# An antibody Fv against a dust mite cystatin

The binder covered a surface made of a long, glycine-containing loop near the N terminus, a neighbouring strand and turn, and a hydrophobic patch at a short helix. The target was a cystatin domain-containing protein from Pyroglyphidae, possibly a single domain of it. Nothing was measured: all structures and outcomes came from computational prediction.

Target sequence: MSKPKQQDDHSKVGPICGGIAPESAEIDPNVREMVKKFQPKVEQKFGRKFQRFEPIKIRTQLVAGTNYFVKCHIGGDDYVHLRIYEPLPCMSKQPELIAIHPEMKKLNDPLDYFE

Starting Fv: VH: EVQLQQSGADLVKPGASVKLSCTASNFSITNYLIHWVKQRPEQGLEWIGRIYPAVNYIKYDPKFQGKATITTDTSSNTAYLQLSSLTSEDTAVYYCASDGKNTAYGMAYWGQGTSVTVSS VL: DIQMTQSPASLSASVGETVTITCRASGNIYFRLAWYQQKQGKSPQLLVYSASSLADGVPSRFSGSGSGTQYSLKINSLQPEDFGSYYCQHLDLLYSTFGGGTKLEIK

Computed backbone of the complex, before any changes:
């Protein structure tokens, strides 16, 4: 039997409230610091230490909170793509690393939605 | 098609309260932010506040704290704006509006507006 | 709290002209800005979201641009249906603020 179609929901942790904004190289310092705290988990995923972990591009999506899609420079010509969820203040939860794109990325790879 | 249908015009006396409604069709308000906006005659738009209905989280512009109360009834797919202690400064058209699922940082859907006139 | 200063407050132009309306924010808003058109007696309609993305059905003669604290709406080759009022709006997770508006009138 088929189930209700809910596969267009862009948030794993909250209802969808809007679309995903275009890429921006201008990143709020507080968001930059939030992303950098996930460096150990991303290093564990790829099995290596990074020379740097610098957010350089971001897309945001308002949900019940904020989804962030982030391109981080990790050294040389290597980049990683992350998806992070920051809940609303009323939810008393910390930001959560939802997904790490499994492929190593390049500077010009588009920062698209991924599960 | 997505629609936000607002309640009809009100003529009210100073000191009274009024409760305006905004009913959504063809989408669930629990999936979206619902905003309220004020426009006095021949004036600009003023953001009153918004609600995240899924978690009942509400924020007001400080100018409307104590004047406006935003609520929702998810079973009727309706948002409400209550205005208290009415004065002539509250004479305005009031809009409800919502973000669209494919727009980021923009209110894609607007109700038709409800005119409130405060007179003695 | 972010405050939005919109200019000019009014503008007269002829069909076929190009006009630009600007909004300045009191702090960096990171492209979290929309533009609306409102015709007399009607609800506002979304023109641009995320500073530069056109809403569905909006003619390509409209364009949004800007960064940081300064944003603009440009209307190329004005048409008769473009006359009316225009508003910018900053939106973020918690709060929102409209600019003061621009009334665009036919000369």
């Amino acid at each position: 039997m088929s189930k209700p179609k809910q596969q267009d929901d862009h948030s794993k942790v909250g209802p969808i409230c809007g679309g995903i904004a275009p890429e921006s190289a201008e990143i709020d310092p507080n968001v930059r610091e939030m992303v950098k705290k996930f460096q150990p988990k991303v290093e564990q995923k790829f099995g290596r230490k990074f020379q740097r972990f610098e957010p350089i591009k971001i897309r945001t999506q308002l949900v019940a909170g904020t989804n962030y899609f982030v391109k981080c420079h990790i050294g040389g010509d290597d980049y990683v793509h992350l998806r992070i969820y920051e809940p609303l203040p009323c939810m008393s939860k910390q930001p959560e690393l939802i997904a790490i794109h499994p492929e190593m990325k390049k500077l010009n790879d588009p920062l698209d939605y991924f599960e | 098609e997505v629609q936000l249908q607002q309640s009809g015009a009100d003529l009210v006396k100073p000191g009274a309260s009024v409760k305006l409604s905004c009913t959504a069709s063809n989408f669930s308000i629990t999936n979206y932010l619902i905003h309220w906006v004020k426009q006095r005659p021949e004036q600009g738009l003023e953001w009153i506040g918004r609600i995240y209905p899924a978690v009942n989280y509400i924020k007001y512009d400080p100018k409307f704290q104590g004047k406006a109360t935003i609520t929702t009834d998810t079973s009727s797919n309706t948002a409400y704006l209550q205005l208290s202690s009415l004065t002539s400064e509250d004479t305005a058209v009031y809009y409800c509006a919502s973000d669209g699922k494919n727009t980021a940082y923009g209110m894609a859907y607007w109700g038709q507006g409800t005119s409130v006139t405060v007179s003695s | 709290d972010i405050q939005m200063t919109q200019s000019p407050a009014s503008l007269s132009a002829s069909v076929g002209e190009t006009v630009t309306i600007t909004c300045r924010a009191s702090g960096n808003i990171y492209f979290r800005l929309a533009w609306y058109q409102q015709k007399q007696g009607k609800s506002p309609q979304l023109l641009v979201y995320s500073a530069s993305s056109l809403a569905d059905g909006v003619p390509s003669r409209f364009s949004g641009s800007g960064s940081g604290t300064q944003y603009s709406l440009k209307i190329n080759s004005l048409q008769p249906e473009d006359f009316g009022s225009y508003y910018c709006q900053h939106l973020d997770l918690l709060y929102s603020t409209f600019g003061g508006g621009t009334k665009l009138e036919i000369k």

Numbering is sequential along each chain. Binder residues are marked heavy or light, and unmarked residues belong to the target.

At the start, heavy Lys101 and Thr103 in CDR-H3 made backbone hydrogen bonds with Gly19. CDR-H2 lay against Leu88 and Cys90, and CDR-L1 against Ser24, Glu26 and Asp28.

## The central strand and acidic loop

Step 1, heavy p.Leu33Val + p.Asp99Tyr + p.Trp105 in place of tyrosine (p.Tyr105Trp) with light p.Phe31Ile, outperformed the start in silico and became the best design so far. In CDR-H3, heavy Asp99 had only grazed Cys17, whereas the tyrosine packed against Leu62, plausibly a better match for that nonpolar side chain. Heavy Trp105 kept its predecessor's Leu62 contact and hydrogen bond to Thr60 but left Ala21. Heavy Val33 gave up packing on Cys17, and light residue 31 shifted from Ser24 to Pro22. No replacement could be credited alone.

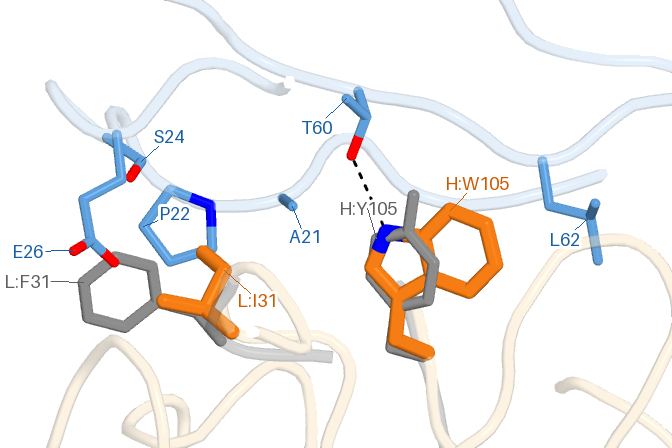
Heavy p.Tyr105Trp and light p.Phe31Ile near Pro22, Ser24, Thr60 and Leu62, with old side chains gray, new ones orange and target residues blue. These views use one predicted model apiece and draw its polar contacts as dashes; the discussion ignores those that don't recur across predictions.

Step 2 combined heavy p.Tyr57Asn with light p.Asn28Met + p.Tyr30Asp + p.Leu94Thr and scored far below the best design so far. The variant could not be placed reliably. Heavy Tyr57 had covered Leu88 and Cys90, and light Leu94 had covered Pro89, so smaller polar residues may have weakened that patch. Light Tyr30 had rested on Glu26, Ile27 and Asp28, where an aspartate risked repulsion.

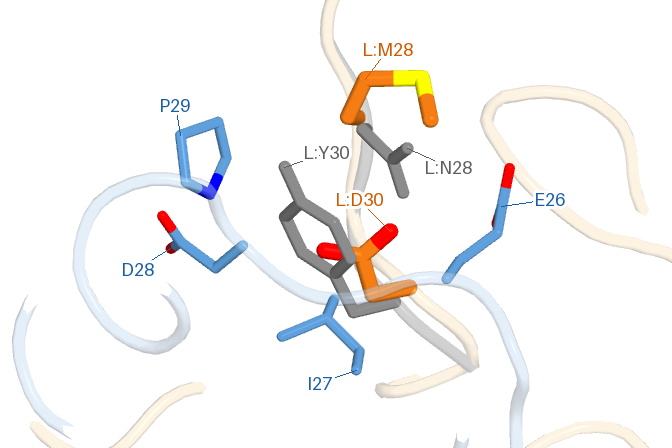
Light p.Tyr30Asp + p.Asn28Met, overlaid on the earlier pose beside Glu26, Ile27 and Asp28.

## The light-chain rim

In step 3, light p.Arg32Glu + p.Ser50Asn + p.Ser53Asn was predicted to be very harmful, and no dependable binding mode emerged. Light Ser50 in CDR-L2 had packed against Pro22, while light Ser53 and Arg32 only brushed Pro22 and Thr60, respectively. Charge reversal near the acidic loop was one possible cause.

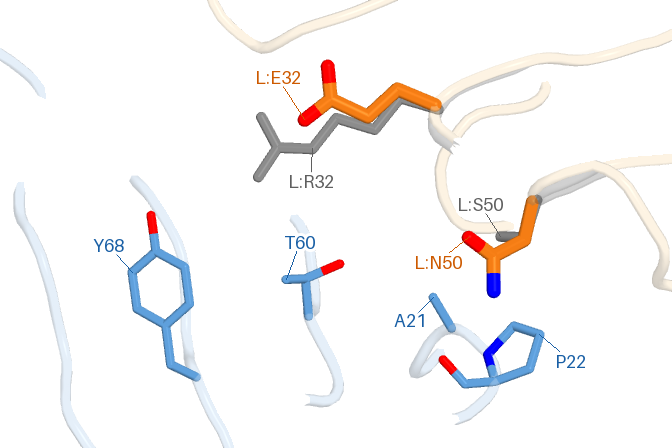
Light p.Arg32Glu + p.Ser50Asn, overlaid on the earlier pose near Pro22, Thr60 and Tyr68.

Heavy p.Asn31Tyr with light p.Arg32Phe + p.Ser50Ile, step 4, underperformed badly in silico. Its position on the target was also uncertain. Heavy Asn31 had made only a glancing contact with Cys17. Added bulk there or beside Pro22, or loss of the positive charge, might have been responsible.

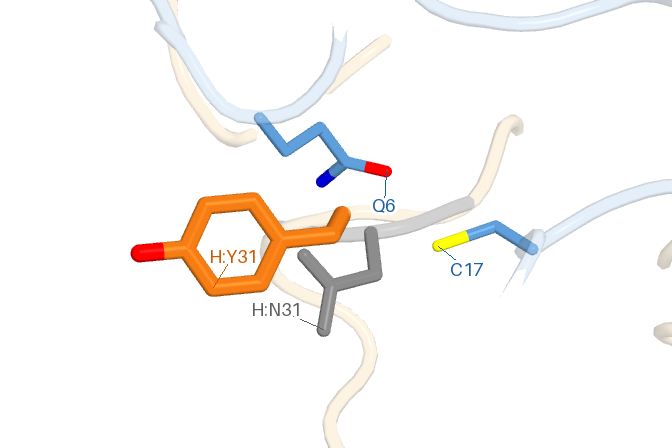
Heavy p.Asn31Tyr, overlaid on the earlier pose near Gln6 and Cys17.

## The helical patch and the centre

Step 5, heavy p.Tyr57Arg with light p.Asn28Ser + p.Ser50Gly, scored far below the best design so far. Heavy Arg57 retained Cys90 but lost Leu88, suggesting that a flexible, charged side chain substituted poorly for the ring. Light Gly50 scarcely reached Pro22, and light Ser28 lost the faint contact with Glu26. The hydrogen bonds from heavy Thr103 to Gly19 and heavy Trp105 to Thr60 also disappeared.

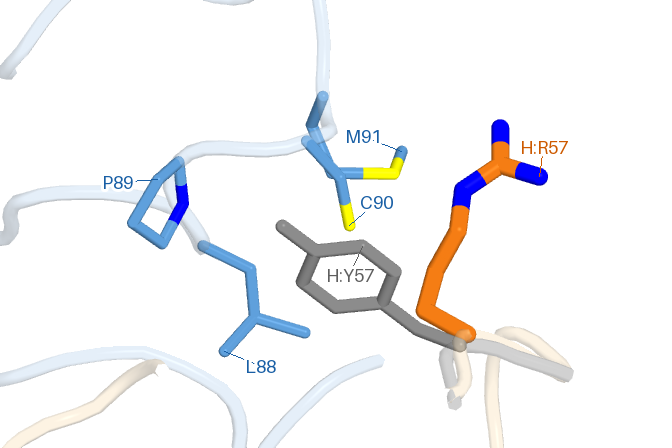
Heavy p.Tyr57Arg beside Leu88, Pro89, Cys90 and Met91.

For step 6, heavy p.Tyr57Phe + p.Ala104Thr with light p.Asn28His, the prediction was harmful. Heavy Phe57 preserved the tyrosine's contacts and added Pro89, while light His28 remained marginal at Glu26. Heavy Ala104 had sat against Ile20 and Ala21; the threonine kept Ala21, reached Leu62 and hydrogen-bonded to the Gly19 backbone. Light Arg32 gained a salt bridge with Asp28. However, heavy Trp105 lost its bond to Thr60, and light Leu93 left Gly65 and Leu88, losses that may have outweighed the gains.

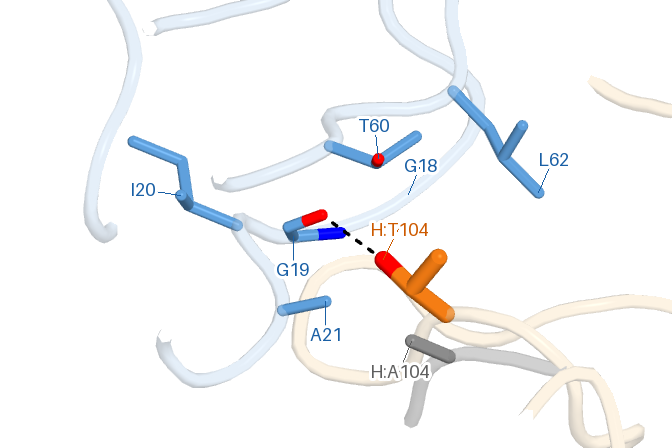
Heavy p.Ala104Thr near Gly19, Ile20, Ala21 and Leu62.

Step 7, heavy p.Tyr99Met with light p.Ile31Arg + p.Leu93Ser, scored above the step 1 design and replaced it as the best design so far. Heavy Met99 kept Leu62 and also reached Gly18, perhaps because a flexible nonpolar chain fitted between strand and loop. Light residue 31 traded packing on Pro22 for slight contact with Ser24 and Glu26, where a positive charge could suit the acidic surface. Light Ser93 in CDR-L3 only skimmed Gly65 and Leu88, which the leucine had covered. Meanwhile, heavy Tyr52, Tyr57 and Trp105 gained packing on Ala64, Pro89 and Thr60, respectively, possibly because the smaller serine let them settle.

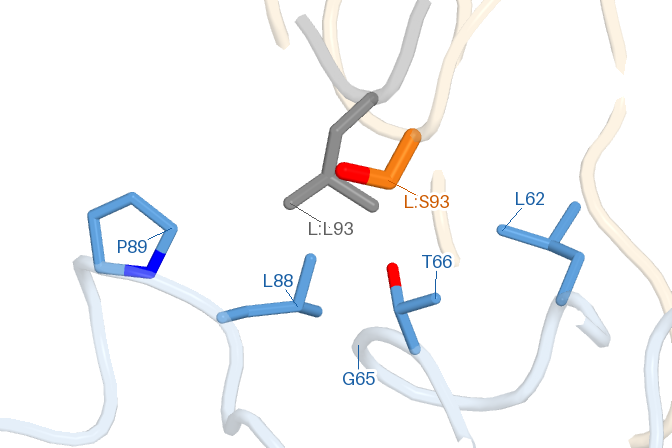
Light p.Leu93Ser near Leu62, Gly65, Thr66 and Leu88.

Step 8 introduced heavy p.Ser28Thr + p.Val33Leu + p.Met99Phe + p.Trp105Tyr and underperformed in silico. Heavy Phe99 held Leu62 but lost Gly18, and heavy Leu33 exchanged packing on Cys17 for a weak contact with Ile16. Heavy Tyr105 kept Leu62 and the Thr60 hydrogen bond but packed on Ala21 instead of Thr60. Heavy residue 28 had no lasting contact in either form. Poorer side-chain fit along the loop may have mattered, despite a new backbone bond between heavy Asn31 and Cys17.

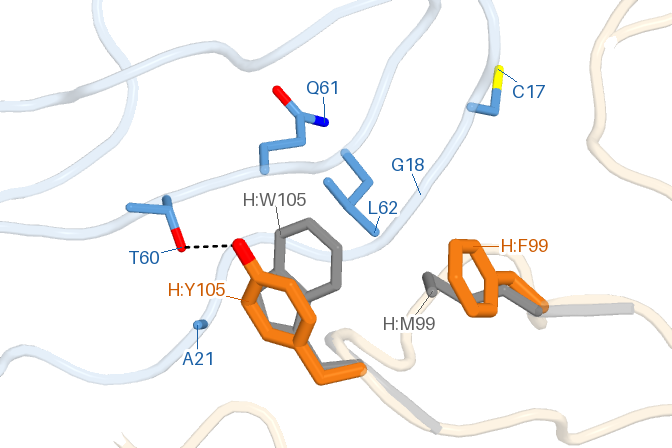
Heavy p.Trp105Tyr + p.Met99Phe near Gly18, Ala21, Thr60 and Leu62.

## The interface edges

Heavy p.Val55Gln with light p.Arg32Lys + p.Ser53Tyr, step 9, was predicted to be harmless but brought no clear gain, so it was not kept. Heavy Gln55 turned marginal contacts with Leu88 and Met91 into packing, as light Tyr53 did at Pro22. Light Lys32 kept the charge and still brushed Thr60, though no longer Thr66 or Tyr68. The extra edge packing apparently added little.

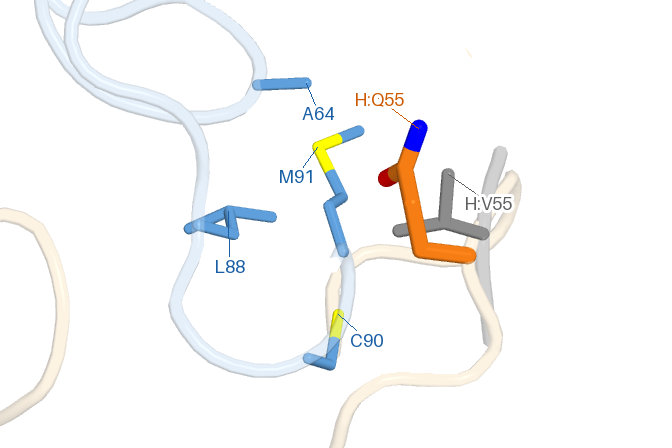
Heavy p.Val55Gln near Leu88, Cys90 and Met91.

## CDR-H3 and its neighbours

Step 10, heavy p.Tyr57Trp + p.Met99Leu + p.Ala104Tyr, scored far below the step 7 design. No trustworthy complex was obtained. Heavy Ala104 had fitted against Gly19 and Ala21, where a tyrosine may have lacked room. The other replacements altered the shapes covering Leu88 to Cys90 and spanning Gly18 and Leu62.

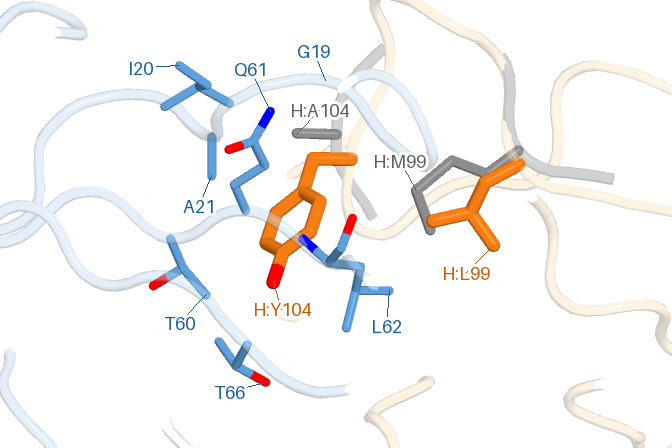
Heavy p.Ala104Tyr + p.Met99Leu, overlaid on the earlier pose near Gly19, Ala21 and Leu62.

In step 11, heavy p.Tyr32Val + p.Gly100Tyr + p.Trp105Glu with light p.Ser93Asp was predicted to be strongly harmful. The docking was again unresolved. The replacements removed the heavy Trp105 ring from Thr60 and Leu62 and introduced negative charges where Leu62 and Leu88 offered nonpolar surface. Heavy Tyr32 and Gly100 had both bordered Cys17, and a ring replacing the glycine may have crowded the loop.

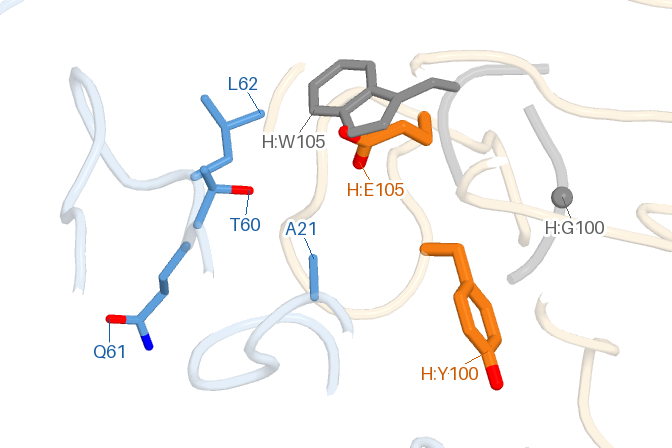
Heavy p.Trp105Glu + p.Gly100Tyr, overlaid on the earlier pose near Ala21, Thr60 and Leu62.

Step 12, heavy p.Val33Ile + p.Tyr57Leu with light p.Ser93Lys, underperformed by a wide margin in silico. Light Lys93 went beyond the serine's faint contacts, forming a salt bridge with Glu86 and packing on Leu88. Heavy Ile33 added Leu62 to its Cys17 contact. Heavy Leu57, however, kept only Cys90, and uncovering Leu88 and Pro89 there was a plausible cost.

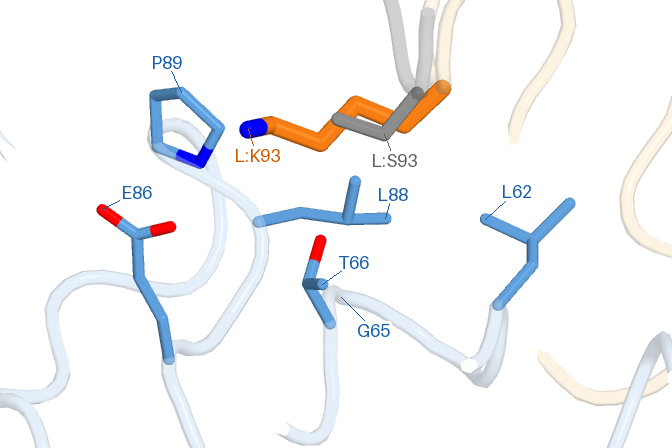
Light p.Ser93Lys near Glu86, Leu88 and Pro89.

Heavy p.Val33Trp + p.Ala104Leu with light p.Asn28Arg + p.Arg32Leu made up step 13, which scored far below the best design so far. Its new contacts could not be established. Larger residues may have crowded Cys17, Gly19 and Ala21. The replacements also removed light Asn28, which had hydrogen-bonded to Glu26, and the charge of light Arg32.

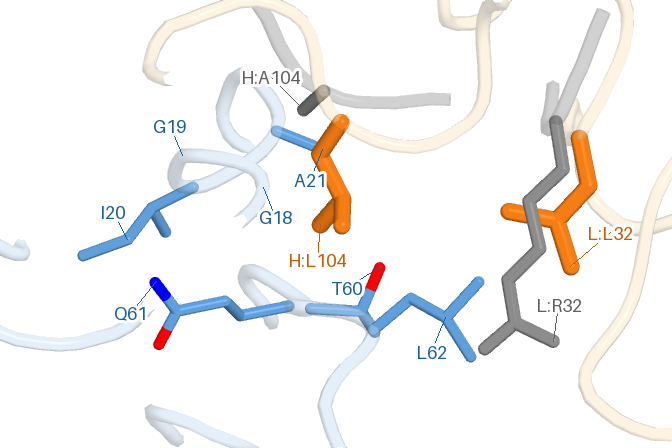
Heavy p.Ala104Leu and light p.Arg32Leu, overlaid on the earlier pose near Gly19, Ala21 and Thr60.

Step 14, heavy p.Tyr32Thr + p.Gly100Leu + p.Ala104Ile with light p.Arg31Gln, was predicted to be markedly harmful. Heavy Leu100 packed on Cys17, which heavy Thr32 still only grazed, and light Gln31 hydrogen-bonded to Ser24. Heavy Ile104 left Gly19 and extended to Thr60, Gln61 and Leu62. Heavy Met99 lost Gly18, heavy Lys101 its backbone bond with Gly19, and heavy Trp105 its bond to Thr60, suggesting that the added bulk displaced CDR-H3.

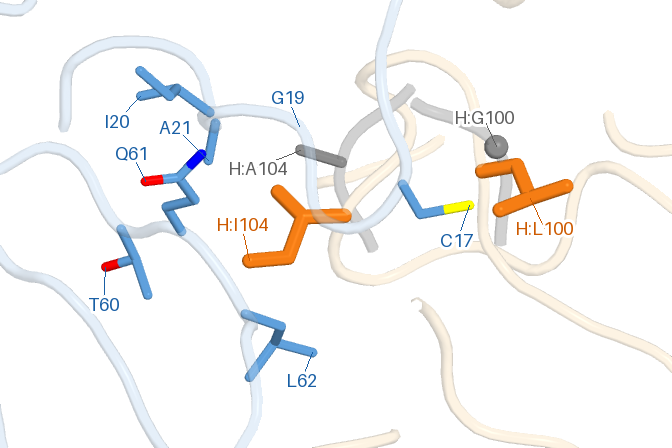
Heavy p.Ala104Ile + p.Gly100Leu near Cys17, Gly19, Thr60 and Leu62.

## The whole interface

The step 7 design was the best overall and far outperformed the start in silico, with a confidently modelled interface. It carried heavy p.Leu33Val + p.Asp99Met + p.Tyr105Trp and light p.Phe31Arg + p.Leu93Ser.

Final Fv: VH: EVQLQQSGADLVKPGASVKLSCTASNFSITNYVIHWVKQRPEQGLEWIGRIYPAVNYIKYDPKFQGKATITTDTSSNTAYLQLSSLTSEDTAVYYCASMGKNTAWGMAYWGQGTSVTVSS VL: DIQMTQSPASLSASVGETVTITCRASGNIYRRLAWYQQKQGKSPQLLVYSASSLADGVPSRFSGSGSGTQYSLKINSLQPEDFGSYYCQHLDSLYSTFGGGTKLEIK

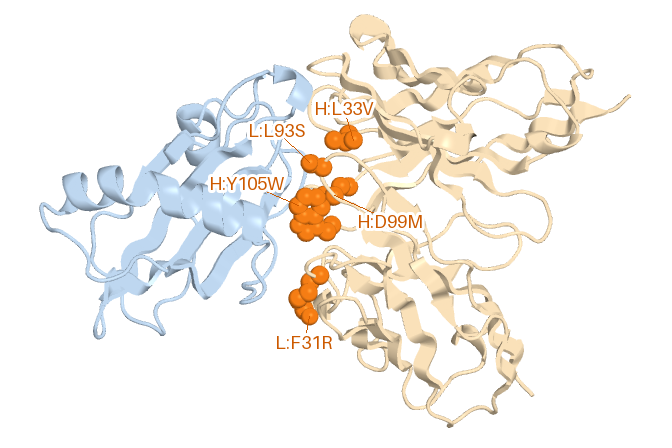
The final complex, with the target pale blue, the binder pale orange and side chains differing from the start as orange spheres.

Because replacements always came in groups, preferences at single positions remained inferences. At the centre, the predictions favored backbone pairing of heavy Lys101 and Thr103 with Gly19, flanked by small heavy Gly100 and Ala104. They favored heavy Val33 against Cys17, flexible, nonpolar heavy Met99 across Gly18 and Leu62, and an aromatic hydrogen-bond donor, heavy Trp105, at Thr60.

The helical patch was best served by aromatic heavy Tyr52 and Tyr57 and nonpolar light Leu94, alongside a small, neutral light Ser93. At the acidic loop, the favored arrangement was light Tyr30 for packing, light Asn28 for hydrogen bonding to Glu26, and positive charge at light positions 31 and 32.

The predictions argued against enlarging heavy positions 100 and 104, replacing heavy Tyr57 or light Ser50, and introducing acidic residues near Glu26, Asp28 or Leu62. Above all, they favored preserving the hold of CDR-H3 on Gly19 and Thr60 over adding contacts elsewhere.